The target is a galactose oxidase/kelch beta-propeller from Oligohymenophorea, possibly one domain of a larger protein.

Target sequence: MHSDRDELAVTLGNDNCLYAIGGFGGENQTSLDSAERFNLKTLKWEKIASMNVKRRALTAVCLPDGIYAIGGFDGQNYLSSVEKYDENLNKWIFLSPLNHPRCTFSSIISPDFKYIYAIGGFNNRPLDTVERYSVVTENWEVINIMPNKRFMHNCILIQQQVYSNQNSPYIYKENY

Starting minibinder: GPHRRRIFYEAAWVPKTQLHLLPEYAEAAVRRVLRPPRARGFTESDSTVDVNEVEDEPDWVLVAFTIEAEN

Structure prediction before any mutation:
Amino acid sequence: MHSDRDELAVTLGNDNCLYAIGGFGGENQTSLDSAERFNLKTLKWEKIASMNVKRRALTAVCLPDGIYAIGGFDGQNYLSSVEKYDENLNKWIFLSPLNHPRCTFSSIISPDFKYIYAIGGFNNRPLDTVERYSVVTENWEVINIMPNKRFMHNCILIQQQVYSNQNSPYIYKENY
Amino acid sequence: GPHRRRIFYEAAWVPKTQLHLLPEYAEAAVRRVLRPPRARGFTESDSTVDVNEVEDEPDWVLVAFTIEAEN
């Protein structure tokens, strides 16, 4: 990697390259807008276009149409902005933003490649919300945290019954 | 002493035939988030996990893991 990056996003692209996107570091020790990719065949790093905004503690995912960089923190503000890398133009293009700015969260795509989920995170306080992006509508929707089926409802209360059915109870941690 | 508490988020698509393995999915999620450099100084033994269903598709369930760790 051409520069040190903490709190970066990493994803495998459609071109069999590992993409290292944003983060914190560099010469000035700031949030980064830069990105680079590692070609798994040639074993070489290549710089690509910088994002439109600096993002640390962002997430990234890869869909058939490109690589998405989502949210993060630019050094002053929690970000709702989302951008997609267009390999043909070597540019990052803004998409519809998250409804709620967030950093330090998790993202995952659906197996059918139709959705991206942004889960939890931080915006001056922990977030317990989930947002879903549709590639068809090109918009983010806030979805409620779903009711637990045989799961614990609250992460503060650890009980042996979070994953219990009578055959396979889960006990992770009973005491504080 | 306990100076810090941090919350981490993970998710997984779980096949409905594998819902009996949710404890294993939760443990894997904890290991992913507590792996250096993401969570240096935090350990599995000091963490708790809350598990929530996010989506219920015909063959898959999207499960969110909220992991609270101390140290």

Every structure and binding effect described here is a computed prediction, not a measurement.

Q: What happens when the binder takes tryptophan in place of Tyr9, valine in place of Glu53 and tyrosine in place of Glu57?

A: Computed binding goes up, making this the best design so far. Trp9, on the first strand, loses a hydrogen bond to the backbone of the target's Leu127 but spreads its larger ring beyond Gly120 and Gly121 to Ile119 and Pro126. On the second strand, Val53 trades a salt bridge with the target's Lys149 for packing and a backbone hydrogen bond with Met146. Tyr57 lies against the target's Ser110, Pro111 and Asp112 and hydrogen-bonds to Asp112, where glutamate had no steady partner. Broader packing plausibly helps, though no mutation can be credited alone.

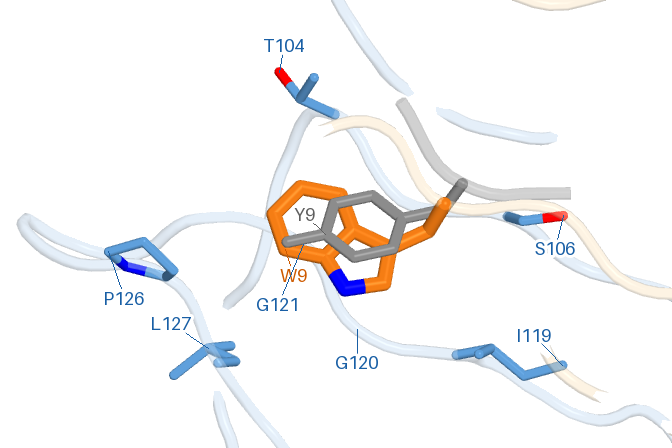
Tryptophan in place of Tyr9 near the target's Ile119, Gly120, Gly121 and Pro126, with the old side chain gray, the new one orange and target residues blue. These views use one predicted model apiece and draw its polar contacts as dashes; the text goes by what most predictions agree on, which may be fewer bonds.

Q: What about glutamate in place of Arg38 and glutamine in place of Val51?

A: The modelled interface deteriorates sharply, and both are discarded. No reliable pose emerges. The binder's Arg38, in a loop, had no steady contact, but Val51 packed against the target's Phe151 and made a backbone hydrogen bond with Lys149. Polar glutamine may suit that spot poorly.

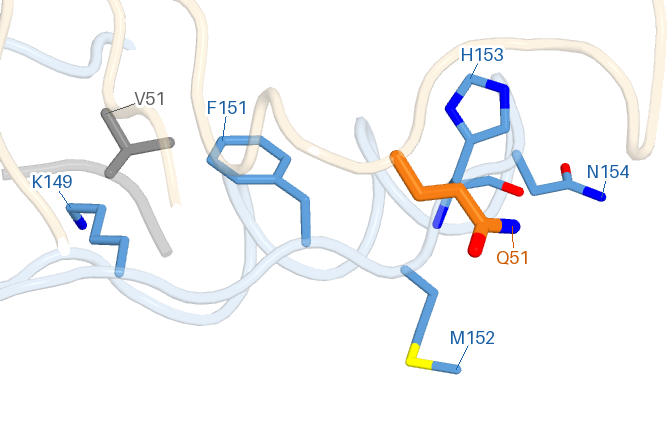
Glutamine in place of Val51, laid onto the earlier pose near the target's Lys149 and Phe151.

Q: How does the binder fare with aspartate in place of Pro36 and glutamate in place of Asp56?

A: Computed binding rises, and both mutations are kept. Loop position 36 has no steady contact either way. The longer Glu56 reaches the target's Phe151, perhaps helped by its extra methylene. The pose also shifts, parting the binder's Asn52 from the target's Asn148, so the cause is uncertain.

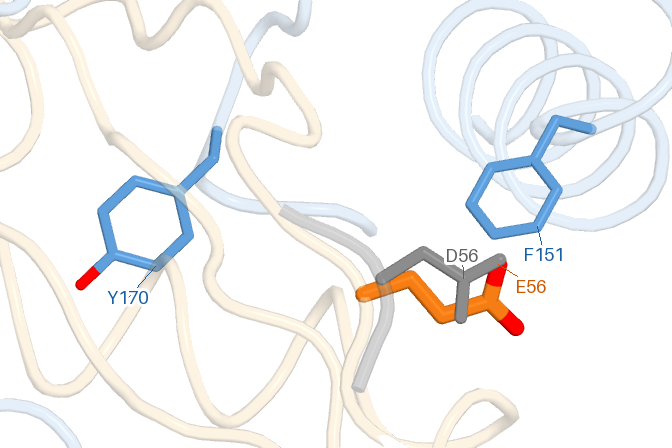
Glutamate in place of Asp56, with the target's Phe151 and Tyr170.

Q: What follows from glycine in place of Pro23, glutamine in place of Glu56 and tyrosine in place of Leu62?

A: Computed binding drops steeply, and none is kept. The variant has no trustworthy pose. Previously, the binder's Pro23 grazed the target's Ile158, Glu56 met Phe151, and Leu62, on the third strand, rested on Ile108 and Tyr117. Tyrosine might crowd that patch, or glycine might loosen the binder's helix.

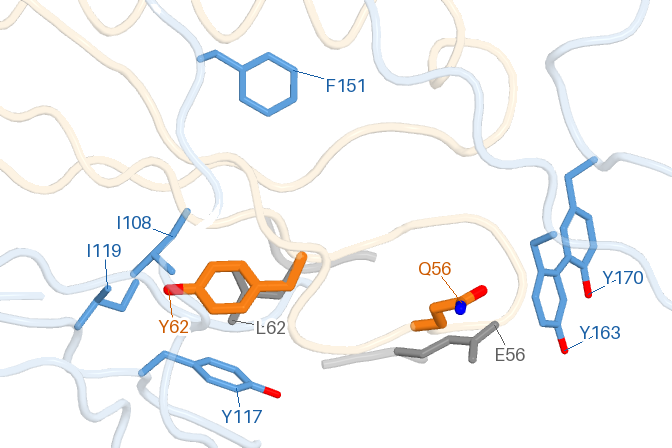
Tyrosine in place of Leu62 and glutamine in place of Glu56, with the target's Ile108, Tyr117 and Phe151.

Q: And arginine in place of Glu27 with phenylalanine in place of Asn52?

A: The modelled interface deteriorates greatly, so the best design so far stands. Helix position 27 stays out of steady contact. The binder's Asn52 packed against the target's Ile145, whereas Phe52 meets Asn144, Met146 and Pro147 in a different pose. The bulky ring may not fit the earlier arrangement.

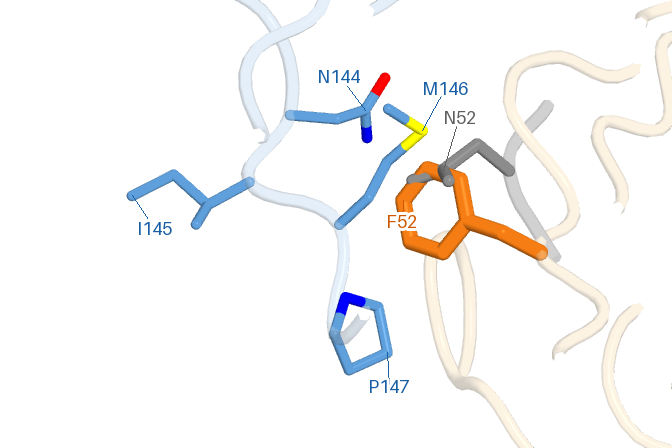
Phenylalanine in place of Asn52, with the old binder laid onto the new pose near the target's Asn144 to Pro147.

Q: What comes of serine in place of Ala11 and phenylalanine in place of Tyr57?

A: Computed binding holds about level, and neither is adopted. Ser11 hydrogen-bonds to the target's Ser106, which alanine only brushed. Phe57, lacking a hydroxyl, loses the hydrogen bond to the target's Asp112 but keeps its packing and adds Tyr115. The binder's Trp9 leaves the target's Ile119. Gains and losses may cancel.

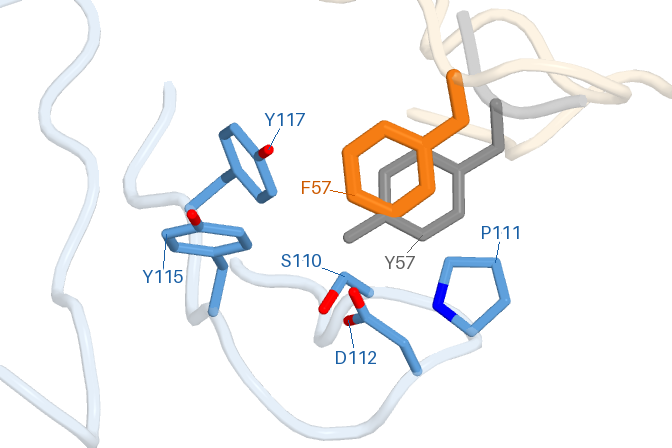
Phenylalanine in place of Tyr57, beside the target's Ser110, Pro111, Asp112 and Tyr115.

Q: What if the binder has tyrosine in place of Trp9, glycine in place of Asp50 and isoleucine in place of Val53?

A: The modelled interface is about as good, and the best design so far stays. Tyr9 gives up the target's Ile119 and Pro126 but reaches Met146 and hydrogen-bonds to the backbone of Gly121 and Leu127. Gly50 skims the target's Lys149 and Arg150, where aspartate had no steady contact. Ile53 barely meets the target's Asn144, while valine had come to rest on Phe151 and Met152. Either aromatic ring seems workable at position 9.

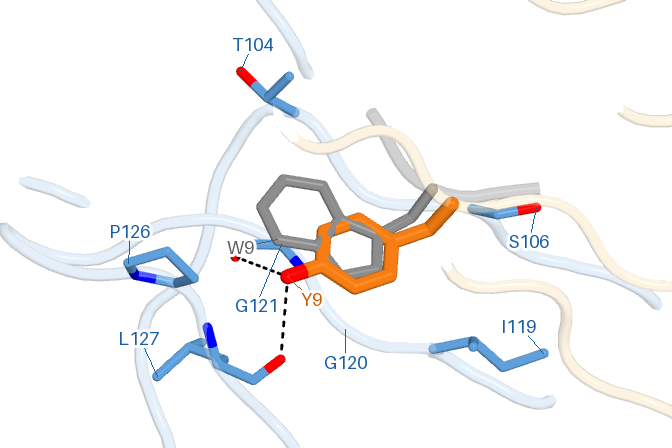
Tyrosine in place of Trp9, near the target's Gly120, Gly121 and Leu127.

Q: What do aspartate in place of Glu27 and aspartate in place of Glu44 do?

A: Computed binding is essentially unchanged, and they are left behind. Both preserve charge at helix and loop positions without steady target contact, which may explain the indifference. A shift in pose brings the binder's Tyr57 against the target's Tyr115.

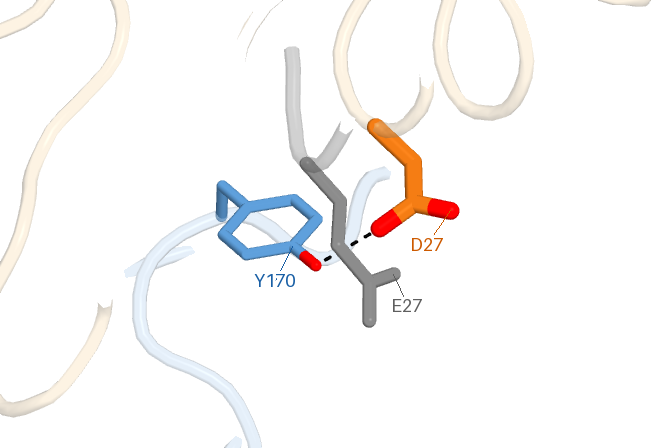
Aspartate in place of Glu27, with the target's Tyr170.

Q: How about arginine in place of Ser47 and glycine in place of Val49?

A: Computed binding goes far down, and both are dropped. Neither position holds the target before or after, so contacts do not explain it. Glycine generally favors strands much less than valine does and might destabilize the binder's second strand.

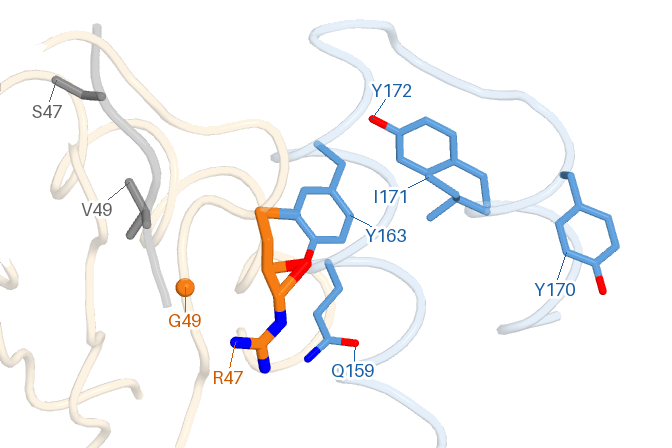
Glycine in place of Val49 and arginine in place of Ser47, with the target's Tyr163, Tyr170 and Tyr172.

Q: What is the effect of leucine in place of Ala26 and isoleucine in place of Leu62?

A: This step makes the modelled interface much worse and is not kept. Helix position 26 remains without steady contact. Ile62 retains the target's Tyr117 but loses Ile108, and the binder's Tyr57 leaves the target's Asp112 to hydrogen-bond with Tyr117. Isoleucine branches nearer the backbone than leucine, so shape may matter here as well as hydrophobicity.

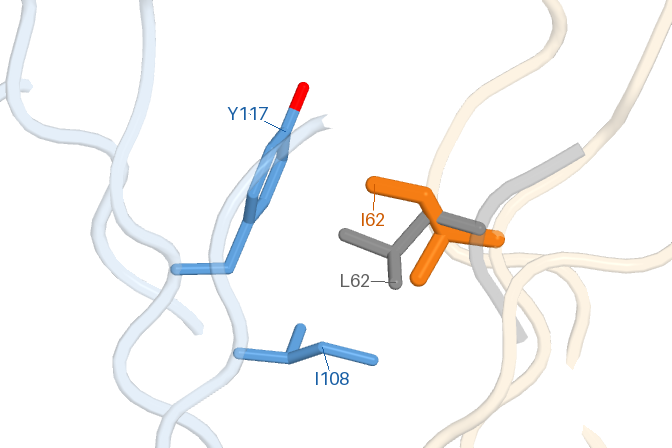
Isoleucine in place of Leu62, beside the target's Ile108 and Tyr117.

Q: What happens with serine in place of Ala26, glutamate in place of Asp50 and aspartate in place of Glu56?

A: Computed binding hardly moves, leaving the best design so far unchanged. Ser26 and Glu50 pick up glancing contacts with the target's Val162 and Gln159, respectively. The shorter Asp56 only grazes the target's Phe151, while the binder's Val54 gains the target's Ile145. Glutamate at 56 thus appears dispensable in this combination.

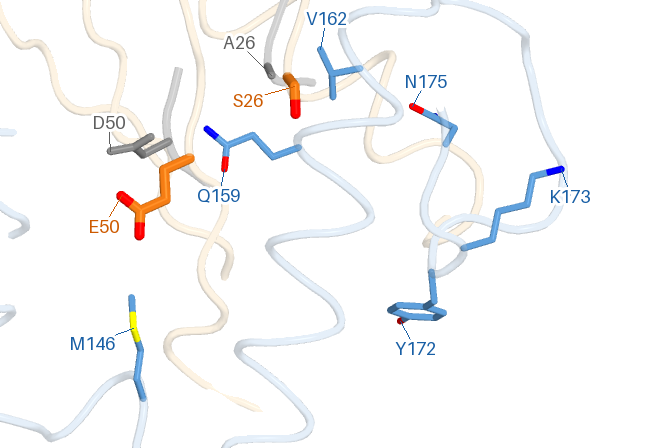
Glutamate in place of Asp50 and serine in place of Ala26, with the target's Gln159 and Val162.

Q: And isoleucine in place of Leu21 with aspartate in place of Glu55?

A: The modelled interface improves, and this becomes the best design so far. Loop position 21 has no steady contact in either form. Asp55 keeps glutamate's salt bridge with the target's Arg132 and its hydrogen bond and packing with Tyr117, and adds Ile143. The shorter acid may seat the strand more snugly: the binder's Val54 gains the target's Asn144 and Met146, and the binder's Asn52 moves from Ile145 to Met146.

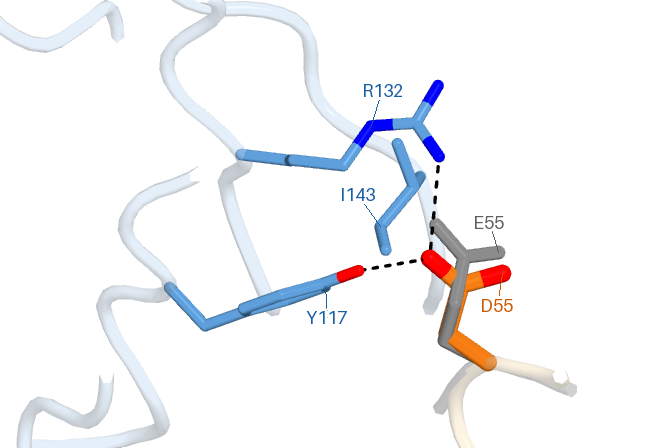
Aspartate in place of Glu55, among the target's Tyr117, Arg132 and Ile143.

Q: What results from isoleucine in place of Glu10, serine in place of His20 and glutamate in place of Asp50?

A: Computed binding goes down, and all are set aside. Position 10 still just brushes the target's Ser106, and loop position 20 stays out of steady contact. The binder's Asp50 had settled against the target's Lys149, whereas Glu50 merely skims Asn148 and Phe151. That loss may matter in this pose, although an earlier combination tolerated Glu50.

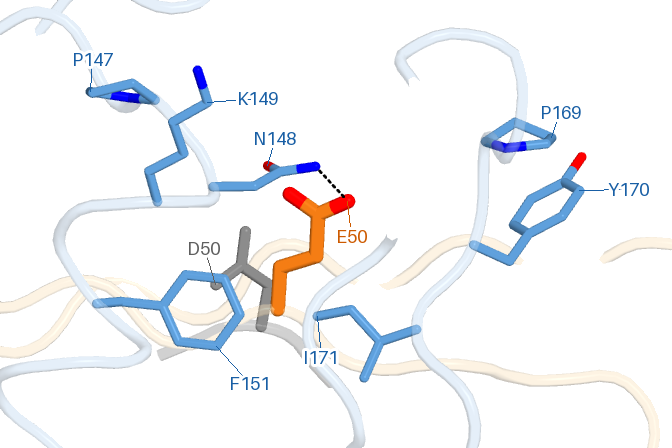
Glutamate in place of Asp50, near the target's Asn148, Lys149 and Phe151.

Q: How does the design respond to methionine in place of Asp55 and proline in place of Glu68?

A: The modelled interface deteriorates severely, and neither carries forward. Uncharged Met55 still packs against the target's Tyr117 but loses the hydrogen bond to it, the Arg132 salt bridge and the Ile143 contact. The binder's Asn52 and Val54 also leave the target's Met146. Losing the acid is a likely cause, though Pro68, without steady target contact, could disrupt the third strand.

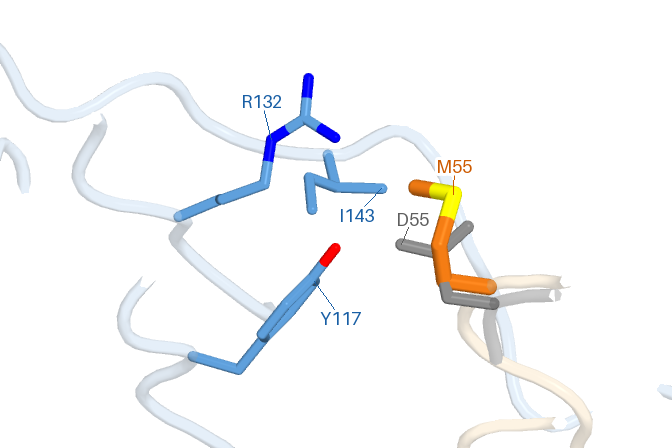
Methionine in place of Asp55, with the target's Tyr117, Arg132 and Ile143.

Q: What about isoleucine in place of Pro23 and histidine in place of Val51?

A: Computed binding stays roughly the same, so neither is retained. Ile23 packs against the target's Val162 and Tyr163, where proline had no steady contact. His51 meets the target's Tyr170, while valine by now only brushed Ile158 and Tyr172. These added contacts bring no clear predicted benefit.

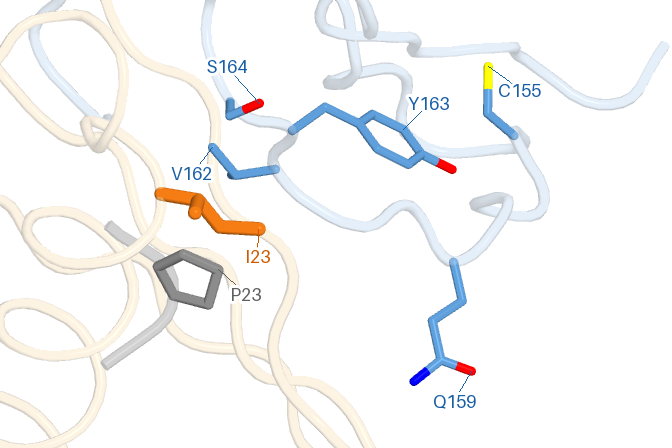
Isoleucine in place of Pro23, near the target's Val162 and Tyr163.

Q: What comes of arginine in place of Trp9 and valine in place of Ala11?

A: Computed binding falls a long way, and both are rejected. Arg9 hydrogen-bonds with the target's Ser106 and Leu127 and touches Met146, but abandons Ile119, Gly120, Gly121 and Pro126. Val11 presses against the target's Ser106, Ile108 and Ile119, which alanine only grazed. A flexible, charged chain may cover the glycines poorly compared with a flat ring, or valine may crowd the site.

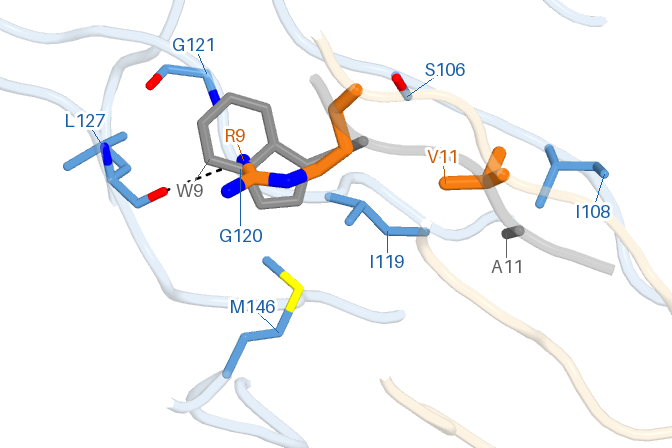
Arginine in place of Trp9 and valine in place of Ala11, with the target's Ser106, Ile108, Ile119, Gly120 and Gly121.

Q: Which design is best overall?

A: It is the one carrying Trp9, Ile21, Asp36, Val53, Asp55, Glu56 and Tyr57. Its computed binding is far above the starting design's, and its interface is predicted with confidence.

Final sequence: GPHRRRIFWEAAWVPKTQLHILPEYAEAAVRRVLRDPRARGFTESDSTVDVNVVDEYPDWVLVAFTIEAEN

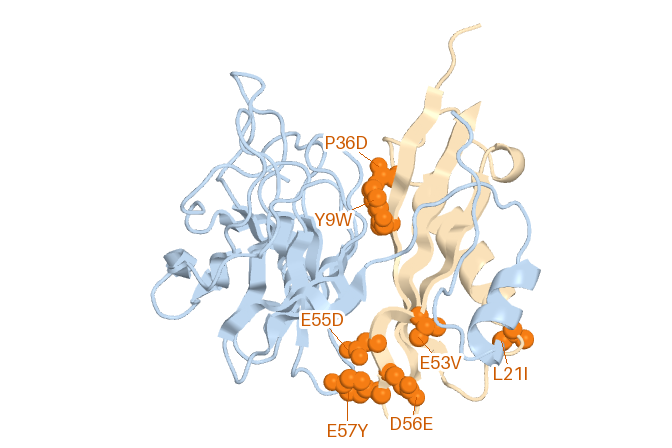
The final complex, with the target pale blue, the binder pale orange and side chains that differ from the start as orange spheres.

Q: What does this target want from a binder?

A: The predictions favor an aromatic ring at binder position 9, over the target's Gly120 and Gly121, and another at 57, along Ser110 to Asp112. They favor an acid at 55, with aspartate in the best design, facing the target's Arg132 and Tyr117, and leucine at 62 against Ile108 and Tyr117. The binder's Ile7, Trp13 and Val54, never mutated, add hydrophobic packing against the target's Pro126, Ile108 and Val130, respectively.

Since mutations always came in groups, the warnings are tentative. The predictions argue against arginine at binder position 9, phenylalanine at 52, methionine at 55, isoleucine or tyrosine at 62, and glycine at 49 or proline at 68, where they could weaken the binder's strands.